Substitutions in an antibody Fv against a VOC domain-containing protein

The starting design is an antibody Fv modelled against a VOC domain-containing protein, with its light chain lying mostly across the target's helices and its heavy chain mostly on neighboring loops.

Target sequence: MIKGFGGIFWRTRNLEAIKKWYSDVLQVEIEDWNGTVIKPQAGNETIFSFFSENDSYFPTEQQVMLNFQVYNLDETIKHLEQIGVPLAKKKESSEFGQFIWIEDPEGRLIELWEK

Starting design: VH: QVQLQQSGPGLVKPSGTLSLTCAVSGASINPFQYWSWVRQSPGRGLEWIGGITGEEVTYYSPSLKSRVTMSVDQPKNQFSLHLTSVTAADTAVYYCARLGFDQSYWGQGTLVTVSS VL: DIQLTQSPSSLSVSVGDRVTITCRASQAIYKLLAWYQQKPGKAPKLLLYAADLLQSGVPSRFSGSGSGTDFTLTISSLQPEDFATYYCQHNLGWGFFGGGTKVEIK

Folding the sequences together gives this model.
Amino acid sequence: MIKGFGGIFWRTRNLEAIKKWYSDVLQVEIEDWNGTVIKPQAGNETIFSFFSENDSYFPTEQQVMLNFQVYNLDETIKHLEQIGVPLAKKKESSEFGQFIWIEDPEGRLIELWEK
Amino acid sequence: QVQLQQSGPGLVKPSGTLSLTCAVSGASINPFQYWSWVRQSPGRGLEWIGGITGEEVTYYSPSLKSRVTMSVDQPKNQFSLHLTSVTAADTAVYYCARLGFDQSYWGQGTLVTVSS
Amino acid sequence: DIQLTQSPSSLSVSVGDRVTITCRASQAIYKLLAWYQQKPGKAPKLLLYAADLLQSGVPSRFSGSGSGTDFTLTISSLQPEDFATYYCQHNLGWGFFGGGTKVEIK
């Protein structure tokens, strides 16, 4: 029945700012139609998961946390340092990979992941 | 909306510790937000001191790094600056700030004088 | 560390003049640059962010441009209330301010 994810659609208080932020900070090119097509790459997985409403892994007032899988987390960290983006939490390692977190322009926590 | 209210002594003795606290209202300090301290001394421009997230990831100006610590008190919705071994060169107006991508909020400023 | 170099350090100008202030970053920062205005005795006020987006309530005579390392703040027709010191800064809060540009009105 479900073939896979078809899209994620978000509201923003400042469309021009959010587009520039995603393009410059995460190098996700947002086009004039206010979106982009991200095609899966080899080794990319999309996780669909739930957290209880009181779980503090990300802000309890935040309904959804985007997780972007990256090619090389250490190079991503170097890029973020070069452009002055602070990490919201210290890098963590587990059996599932390596993780960092940053804040988007509207206070959303974003997770960056290398498996 | 978001308001930042500073507190702390305006006079500090040489070689002492400068300590300032910033109380946040209109929003809660969550573990992930980044909060900053900036100062401005006579004859100088704005000088970024550093910042801290609610999870206490810290970024300090290289010139001050050896003397600066910052902390967050999430239950009290406050974040703090400590600068040790102060001299007359540390006399300045100190600001706490939330320096976001498309918003900025500043405390009222605290003149801290380092004097005998 | 990203260093920001502003020029000029000061300007003496007349009402109605076009004012241009530049900021150069020591390494490429895309469009991640903010401009602040500070008047005597007050905290800085955000004018522009993301190099060229005006903060709410900022008059349209203010504009910004640039990407990478070279950025410009322009005031198209200076008004008496525009005398102030202007600073560039990294737009995400981690980073240094430029040295400032004092704009004085004759």

Antibody residues carry H: or L: for the heavy or light chain, and target residues have no prefix. Numbering runs sequentially along each chain. All structures here are predictions, and every verdict on binding is computed from them rather than measured.

H:F32 nestles among F58, P59, A88, K89 and L109, while H:F101 rests on A17, W21 and P105. H:Y34, H:Y59 and L:W94 gather around P86. Salt bridges join H:R98 to E103, H:D102 to R13 and L:D52 to K20. Each round alters the incumbent, the best design so far, and is judged against it.

Round 1 combines H:F101V, L:Y49S and L:L92V, for a predicted loss. Each shrinks a contacting side chain: H:F101 on A17, W21 and P105, L:Y49 hydrogen-bonded to N14, and L:L92 on V85. The variant cannot be placed reliably on the target, so thinner packing is only a possible cause.

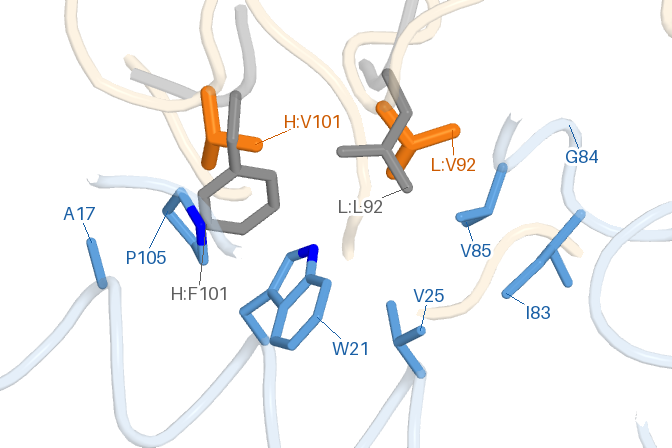
L:L92V and H:F101V are shown with V85, W21 and P105, with old side chains gray, new ones orange and target residues blue. These views use one predicted model apiece and draw its polar contacts as dashes; the text goes by what most predictions agree on, which may be fewer bonds.

Round 2 tries H:Y34H, H:F101L and L:L53K, and is computed to be strongly unfavorable. H:Y34 and H:F101 supply aromatic packing on P86 and around W21, and L:L53 lies against E16, A17 and K20. With no dependable model of the new complex, the three effects cannot be separated.

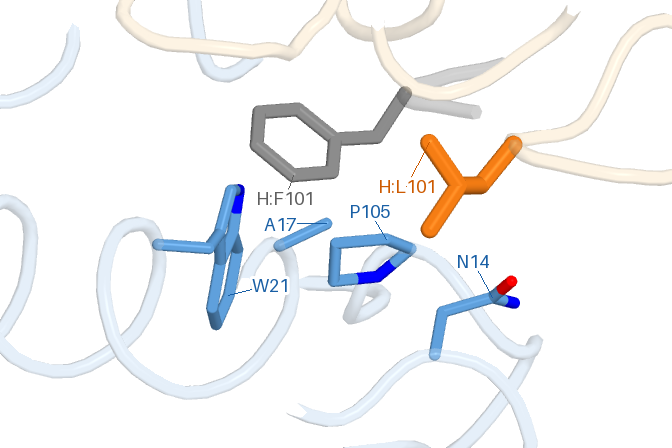
H:F101L is shown with N14, A17, W21 and P105.

In round 3, L:W94P brings a large predicted loss. The tryptophan covers E81, G84, V85 and P86. Proline offers less surface, restricts the backbone and lacks an amide hydrogen. Any of these might matter, but the new binding geometry is uncertain.

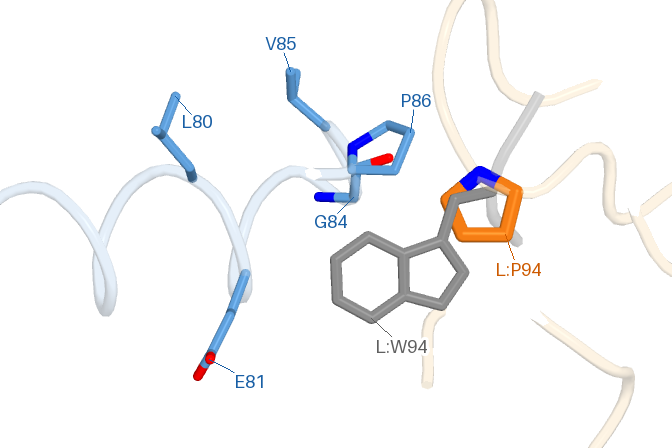
L:W94P appears beside E81, G84, V85 and P86.

Round 4 makes H:Y59H, H:D102Y and L:K31D, is computed to be about neutral, and is not kept. H:H59 gives up packing on P86 and a hydrogen bond to the L87 backbone. H:Y102 trades the R13 salt bridge for packing on N14, A17 and P105 and a hydrogen bond to E106. L:D31 pairs with K20 but sits near the like-charged D24. Gains and costs may cancel.

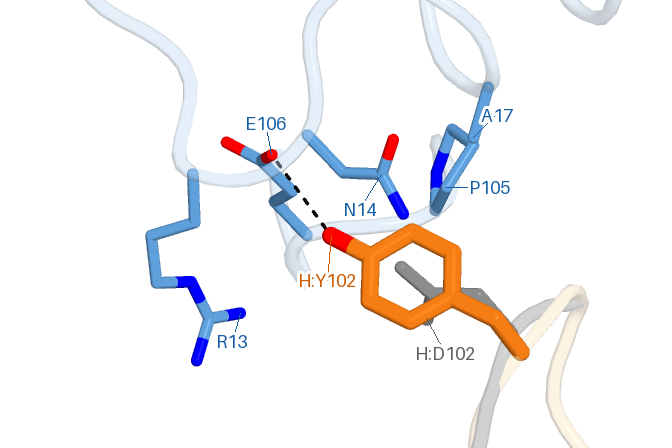
H:D102Y is shown with R13, N14, A17, P105 and E106.

Round 5, L:Y30W, is computed to be unfavorable. Both rings lie against D24, H79 and I83, so the contacts do not explain the difference.

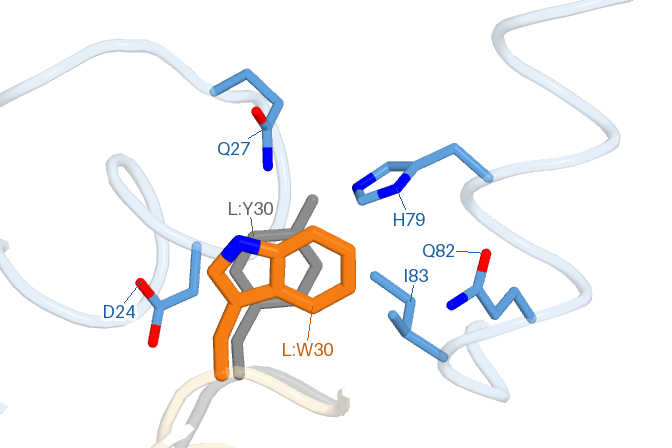
L:Y30W is drawn with D24, H79 and I83.

Round 6 introduces L:A28F, with essentially no predicted change, and the incumbent stays. Alanine only grazes Q82, and phenylalanine merely brushes Q82 and I83. The position seems too peripheral for the added ring to count.

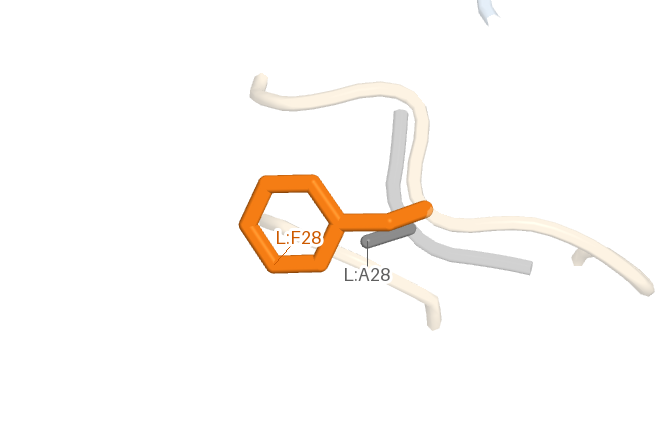
L:A28F is shown with no target residue close enough to draw.

With L:A50E, round 7 gives a large predicted loss. The alanine hydrogen-bonds to K20 through its backbone. Glutamate might look like a partner for that lysine, but it needs more room and could be repelled by D24. This remains a guess, since the variant has no reliable modelled position.

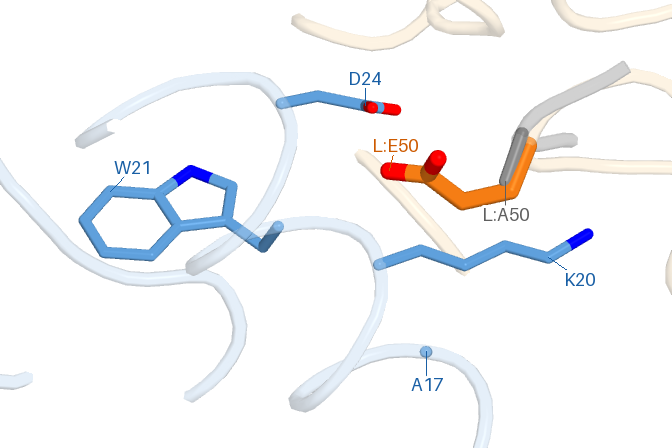
L:A50E appears with A17, K20, W21 and D24.

Round 8 tests L:K31H, a predicted gain that becomes the incumbent. The lysine holds a positive charge near K20. Histidine, mostly uncharged, keeps the backbone hydrogen bond to D24 and adds packing and a side-chain hydrogen bond there. Less repulsion and a better fit to D24 probably outweigh the contact L:L53 loses with K20.

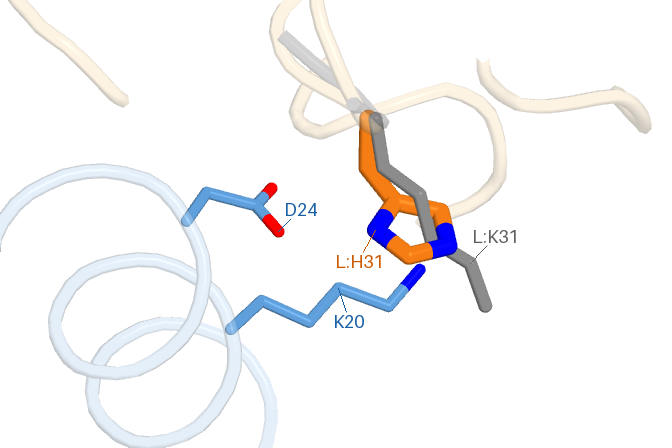
L:K31H is shown with K20 and D24.

Round 9, L:G93P, yields a predicted loss. Glycine has no consistent contact, whereas proline reaches P86. Elsewhere L:L92 gains G84 and H:D102 bonds to N14, but H:T53 loses its hydrogen bond to the A88 backbone. With these neighbors, a stiffer loop may shift the fit at a cost that new contacts do not repay.

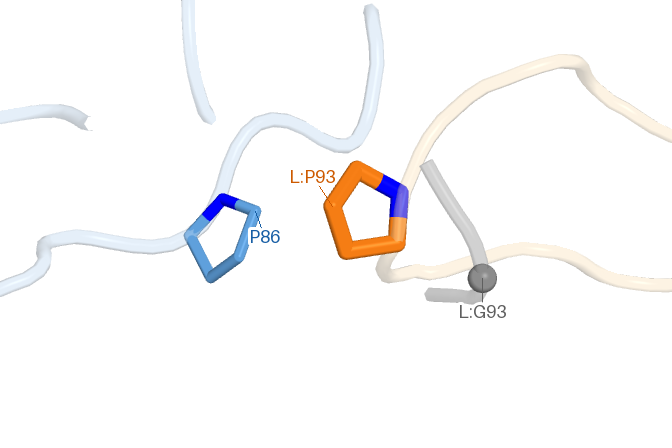
L:G93P is drawn beside P86.

In round 10, H:T53R is computed to be strongly unfavorable. Arginine still touches A88 and forms a salt bridge with E103, but threonine's hydrogen bond to the A88 backbone disappears, and H:V57 leaves K89. E103 already has a partner in H:R98, so the extra charge may not make up for the bulk.

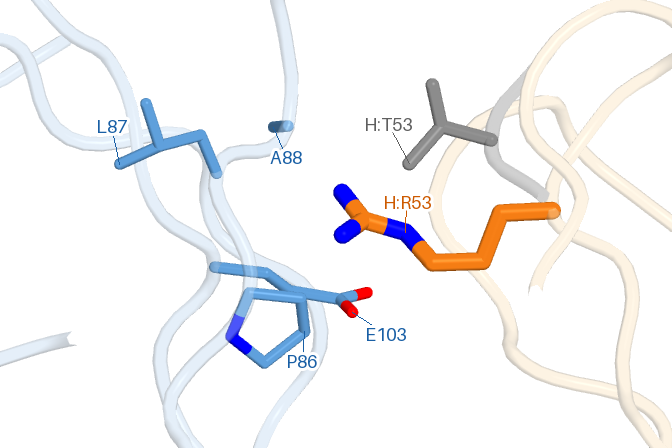
H:T53R is shown with P86, L87, A88 and E103.

Round 11 joins H:Q33E, L:Y49W and L:D52F, and the result is a predicted loss. H:E33 puts a negative charge near E103. L:W49 replaces the N14 hydrogen bond with packing on N14 and A17. L:F52 lies on E16 and K20, but K20 loses both its salt bridge and its bond to the L:A50 backbone. Poorer charge pairing is a plausible cause.

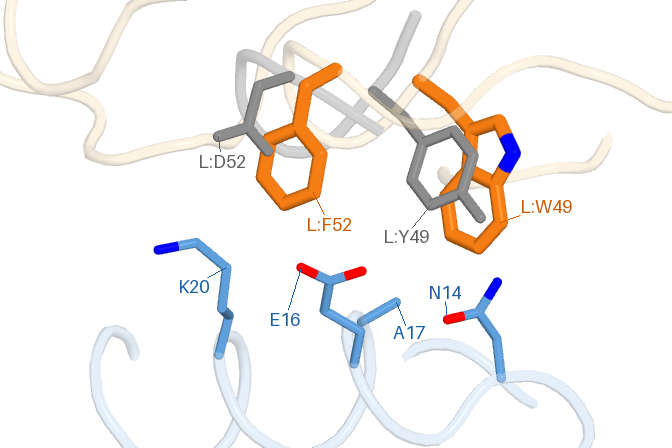
L:Y49W and L:D52F appear with N14, E16, A17 and K20.

Round 12 makes H:D102I, which is computed to be favorable and is carried forward. Isoleucine abandons the R13 salt bridge and settles against N14, A17 and P105, while L:Y49 loses its bond to N14. Covering this partly nonpolar patch may be worth more than an ion pair that competes with water. Tyrosine reaches the same patch in round 4, where its companions may mask a benefit.

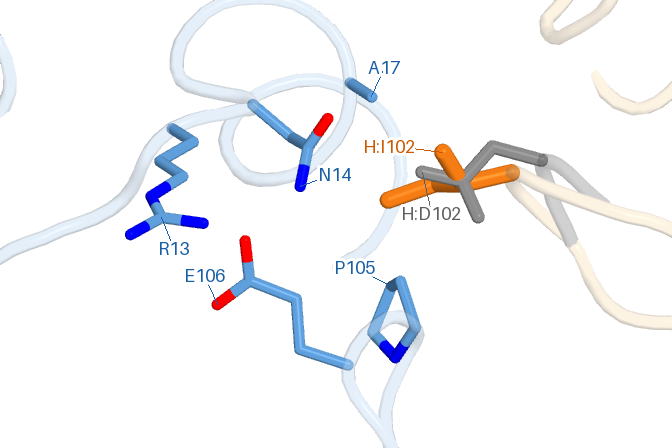
H:D102I is shown with R13, N14, A17 and P105.

Round 13 brings H:N30V, H:T53L and L:W94N together for a predicted loss. H:V30, like the asparagine, stays at the margin. H:L53 touches P86 and A88 without the backbone hydrogen bond, and L:N94 keeps G84 but lets go of V85 and P86. H:F32 also leaves F58, and H:E55 leaves K89. The cost may be spread along this target loop.

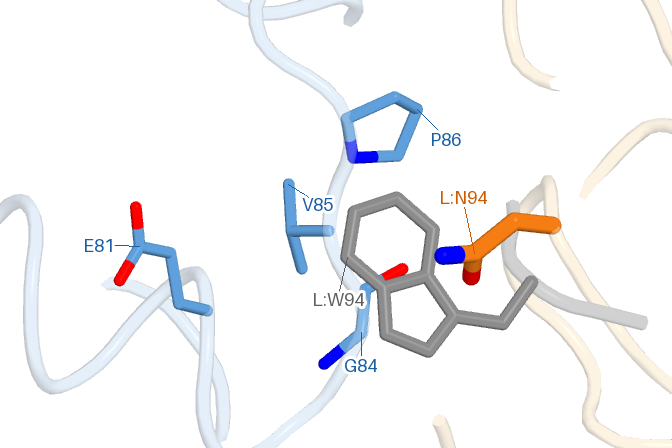
L:W94N is drawn with G84, V85 and P86.

Round 14, L:D52I, is computed to be unfavorable. Isoleucine touches K20 but cannot form the salt bridge, and the L:A50 backbone bond vanishes as in round 11. Unlike the aspartate replaced in round 12, this one appears to be needed for its charge.

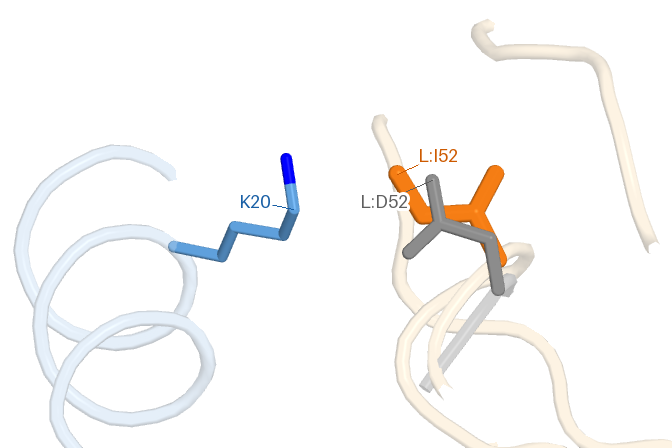
L:D52I is shown beside K20.

In round 15, H:F101V alone produces a predicted loss. Valine retains W21 and P105 but falls short of A17, and L:W94 slips off V85. The site seems to prefer the reach and broad face of phenylalanine.

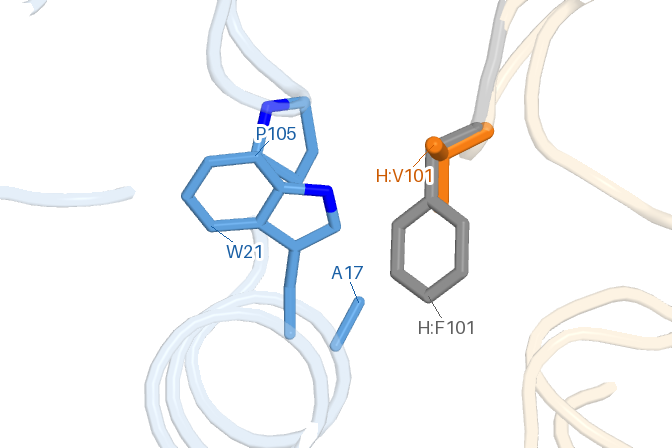
H:F101V appears with A17, W21 and P105.

Round 16 applies H:Q33K, H:F101P and L:H31R, and is computed to be unfavorable. H:K33 gains a salt bridge to E103, but H:P101 misses A17, and H:I102 withdraws from N14 and A17. L:R31 returns positive charge to the vicinity of K20 and drops the side-chain bond to D24, which L:L32 also leaves. These costs echo rounds 8 and 15, leaving the value of the new salt bridge unknown.

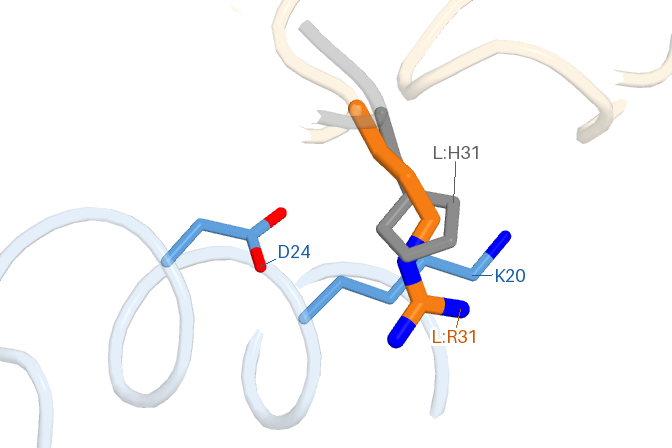
L:H31R is shown with K20 and D24.

Round 17 combines H:F32W, H:Y34W and H:Y59V, giving a large predicted loss. H:W32 loses F58 and K89 despite its size, H:W34 simply stays on P86, and H:V59 surrenders P86 and the L87 backbone bond. H:T53 also parts from A88, and H:V57 from K90. The heavy chain appears to sit less snugly, though no single substitution can be blamed.

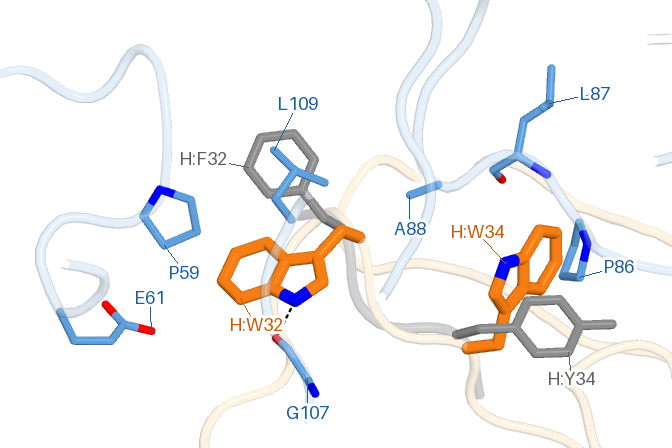
H:F32W and H:Y34W are drawn with P59, P86, A88 and L109.

Round 18 combines H:E55T, L:G93P and L:W94L for a predicted gain, and all three are kept. H:T55 stays on K89 and takes over the A88 backbone bond from H:T53. L:P93 rests on P86, while L:L94 preserves packing on G84, V85 and P86 and adds a backbone-to-backbone hydrogen bond with G84. Nearby, L:Q27 bonds to Q82 and L:L92 reaches I83, as L:I2 leaves I83 and L:Y30 leaves H79. Since L:G93P alone is a predicted loss in round 9, the other changes may either accommodate the proline or outweigh its cost.

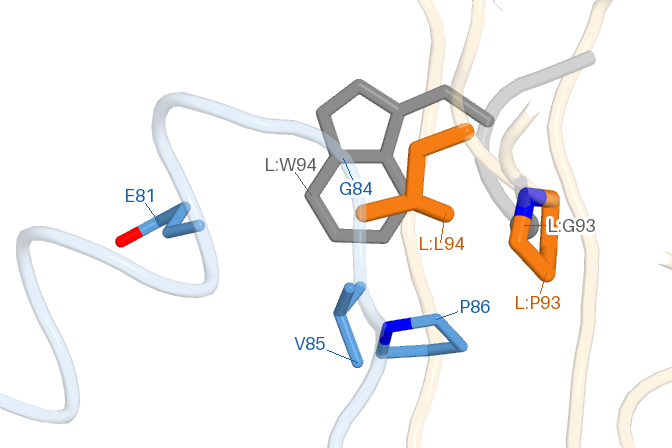
L:W94L and L:G93P are shown with G84, V85 and P86.

The best design carries H:E55T, H:D102I, L:K31H, L:G93P and L:W94L. It is a large predicted gain over the start, with a confidently modelled interface.

Final design: VH: QVQLQQSGPGLVKPSGTLSLTCAVSGASINPFQYWSWVRQSPGRGLEWIGGITGTEVTYYSPSLKSRVTMSVDQPKNQFSLHLTSVTAADTAVYYCARLGFIQSYWGQGTLVTVSS VL: DIQLTQSPSSLSVSVGDRVTITCRASQAIYHLLAWYQQKPGKAPKLLLYAADLLQSGVPSRFSGSGSGTDFTLTISSLQPEDFATYYCQHNLPLGFFGGGTKVEIK

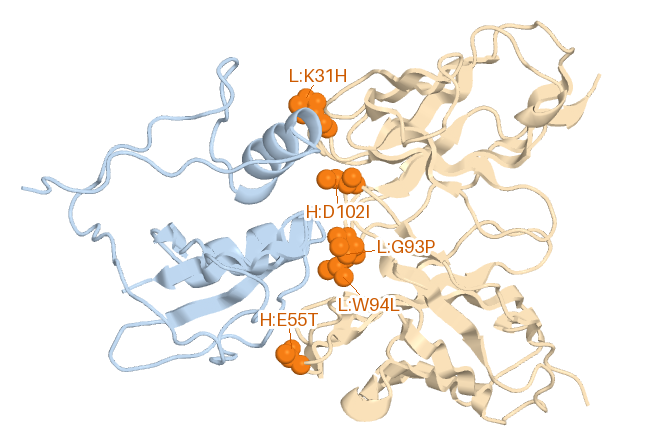
The whole final complex shows the target in pale blue, the binder in pale orange and the side chains that differ from the start as orange spheres.

Against this target, the predictions favor nonpolar cover around A17, W21 and P105, supplied by an aromatic H:F101 and an aliphatic H:I102. Along I83 to K89, they favor packing from L:L92, L:L94, H:Y34 and H:Y59, together with hydrogen bonds to the target backbone from L:L94, H:Y59 and a small polar residue such as H:T55. K20 and D24 are best served by an acidic L:D52, a small L:A50 and a mostly neutral, hydrogen-bonding L:H31. The H:F32 ring and the salt bridge from H:R98 to E103 persist, though neither is tested alone.

The predictions argue against placing positive charge beside K20, removing its acidic partner, shrinking H:F101, putting a long side chain in place of H:T53 or L:A50, and replacing L:W94 with proline. No round that introduces tryptophan gives a predicted gain, and L:P93 is supported only in the company of L:L94 and H:T55.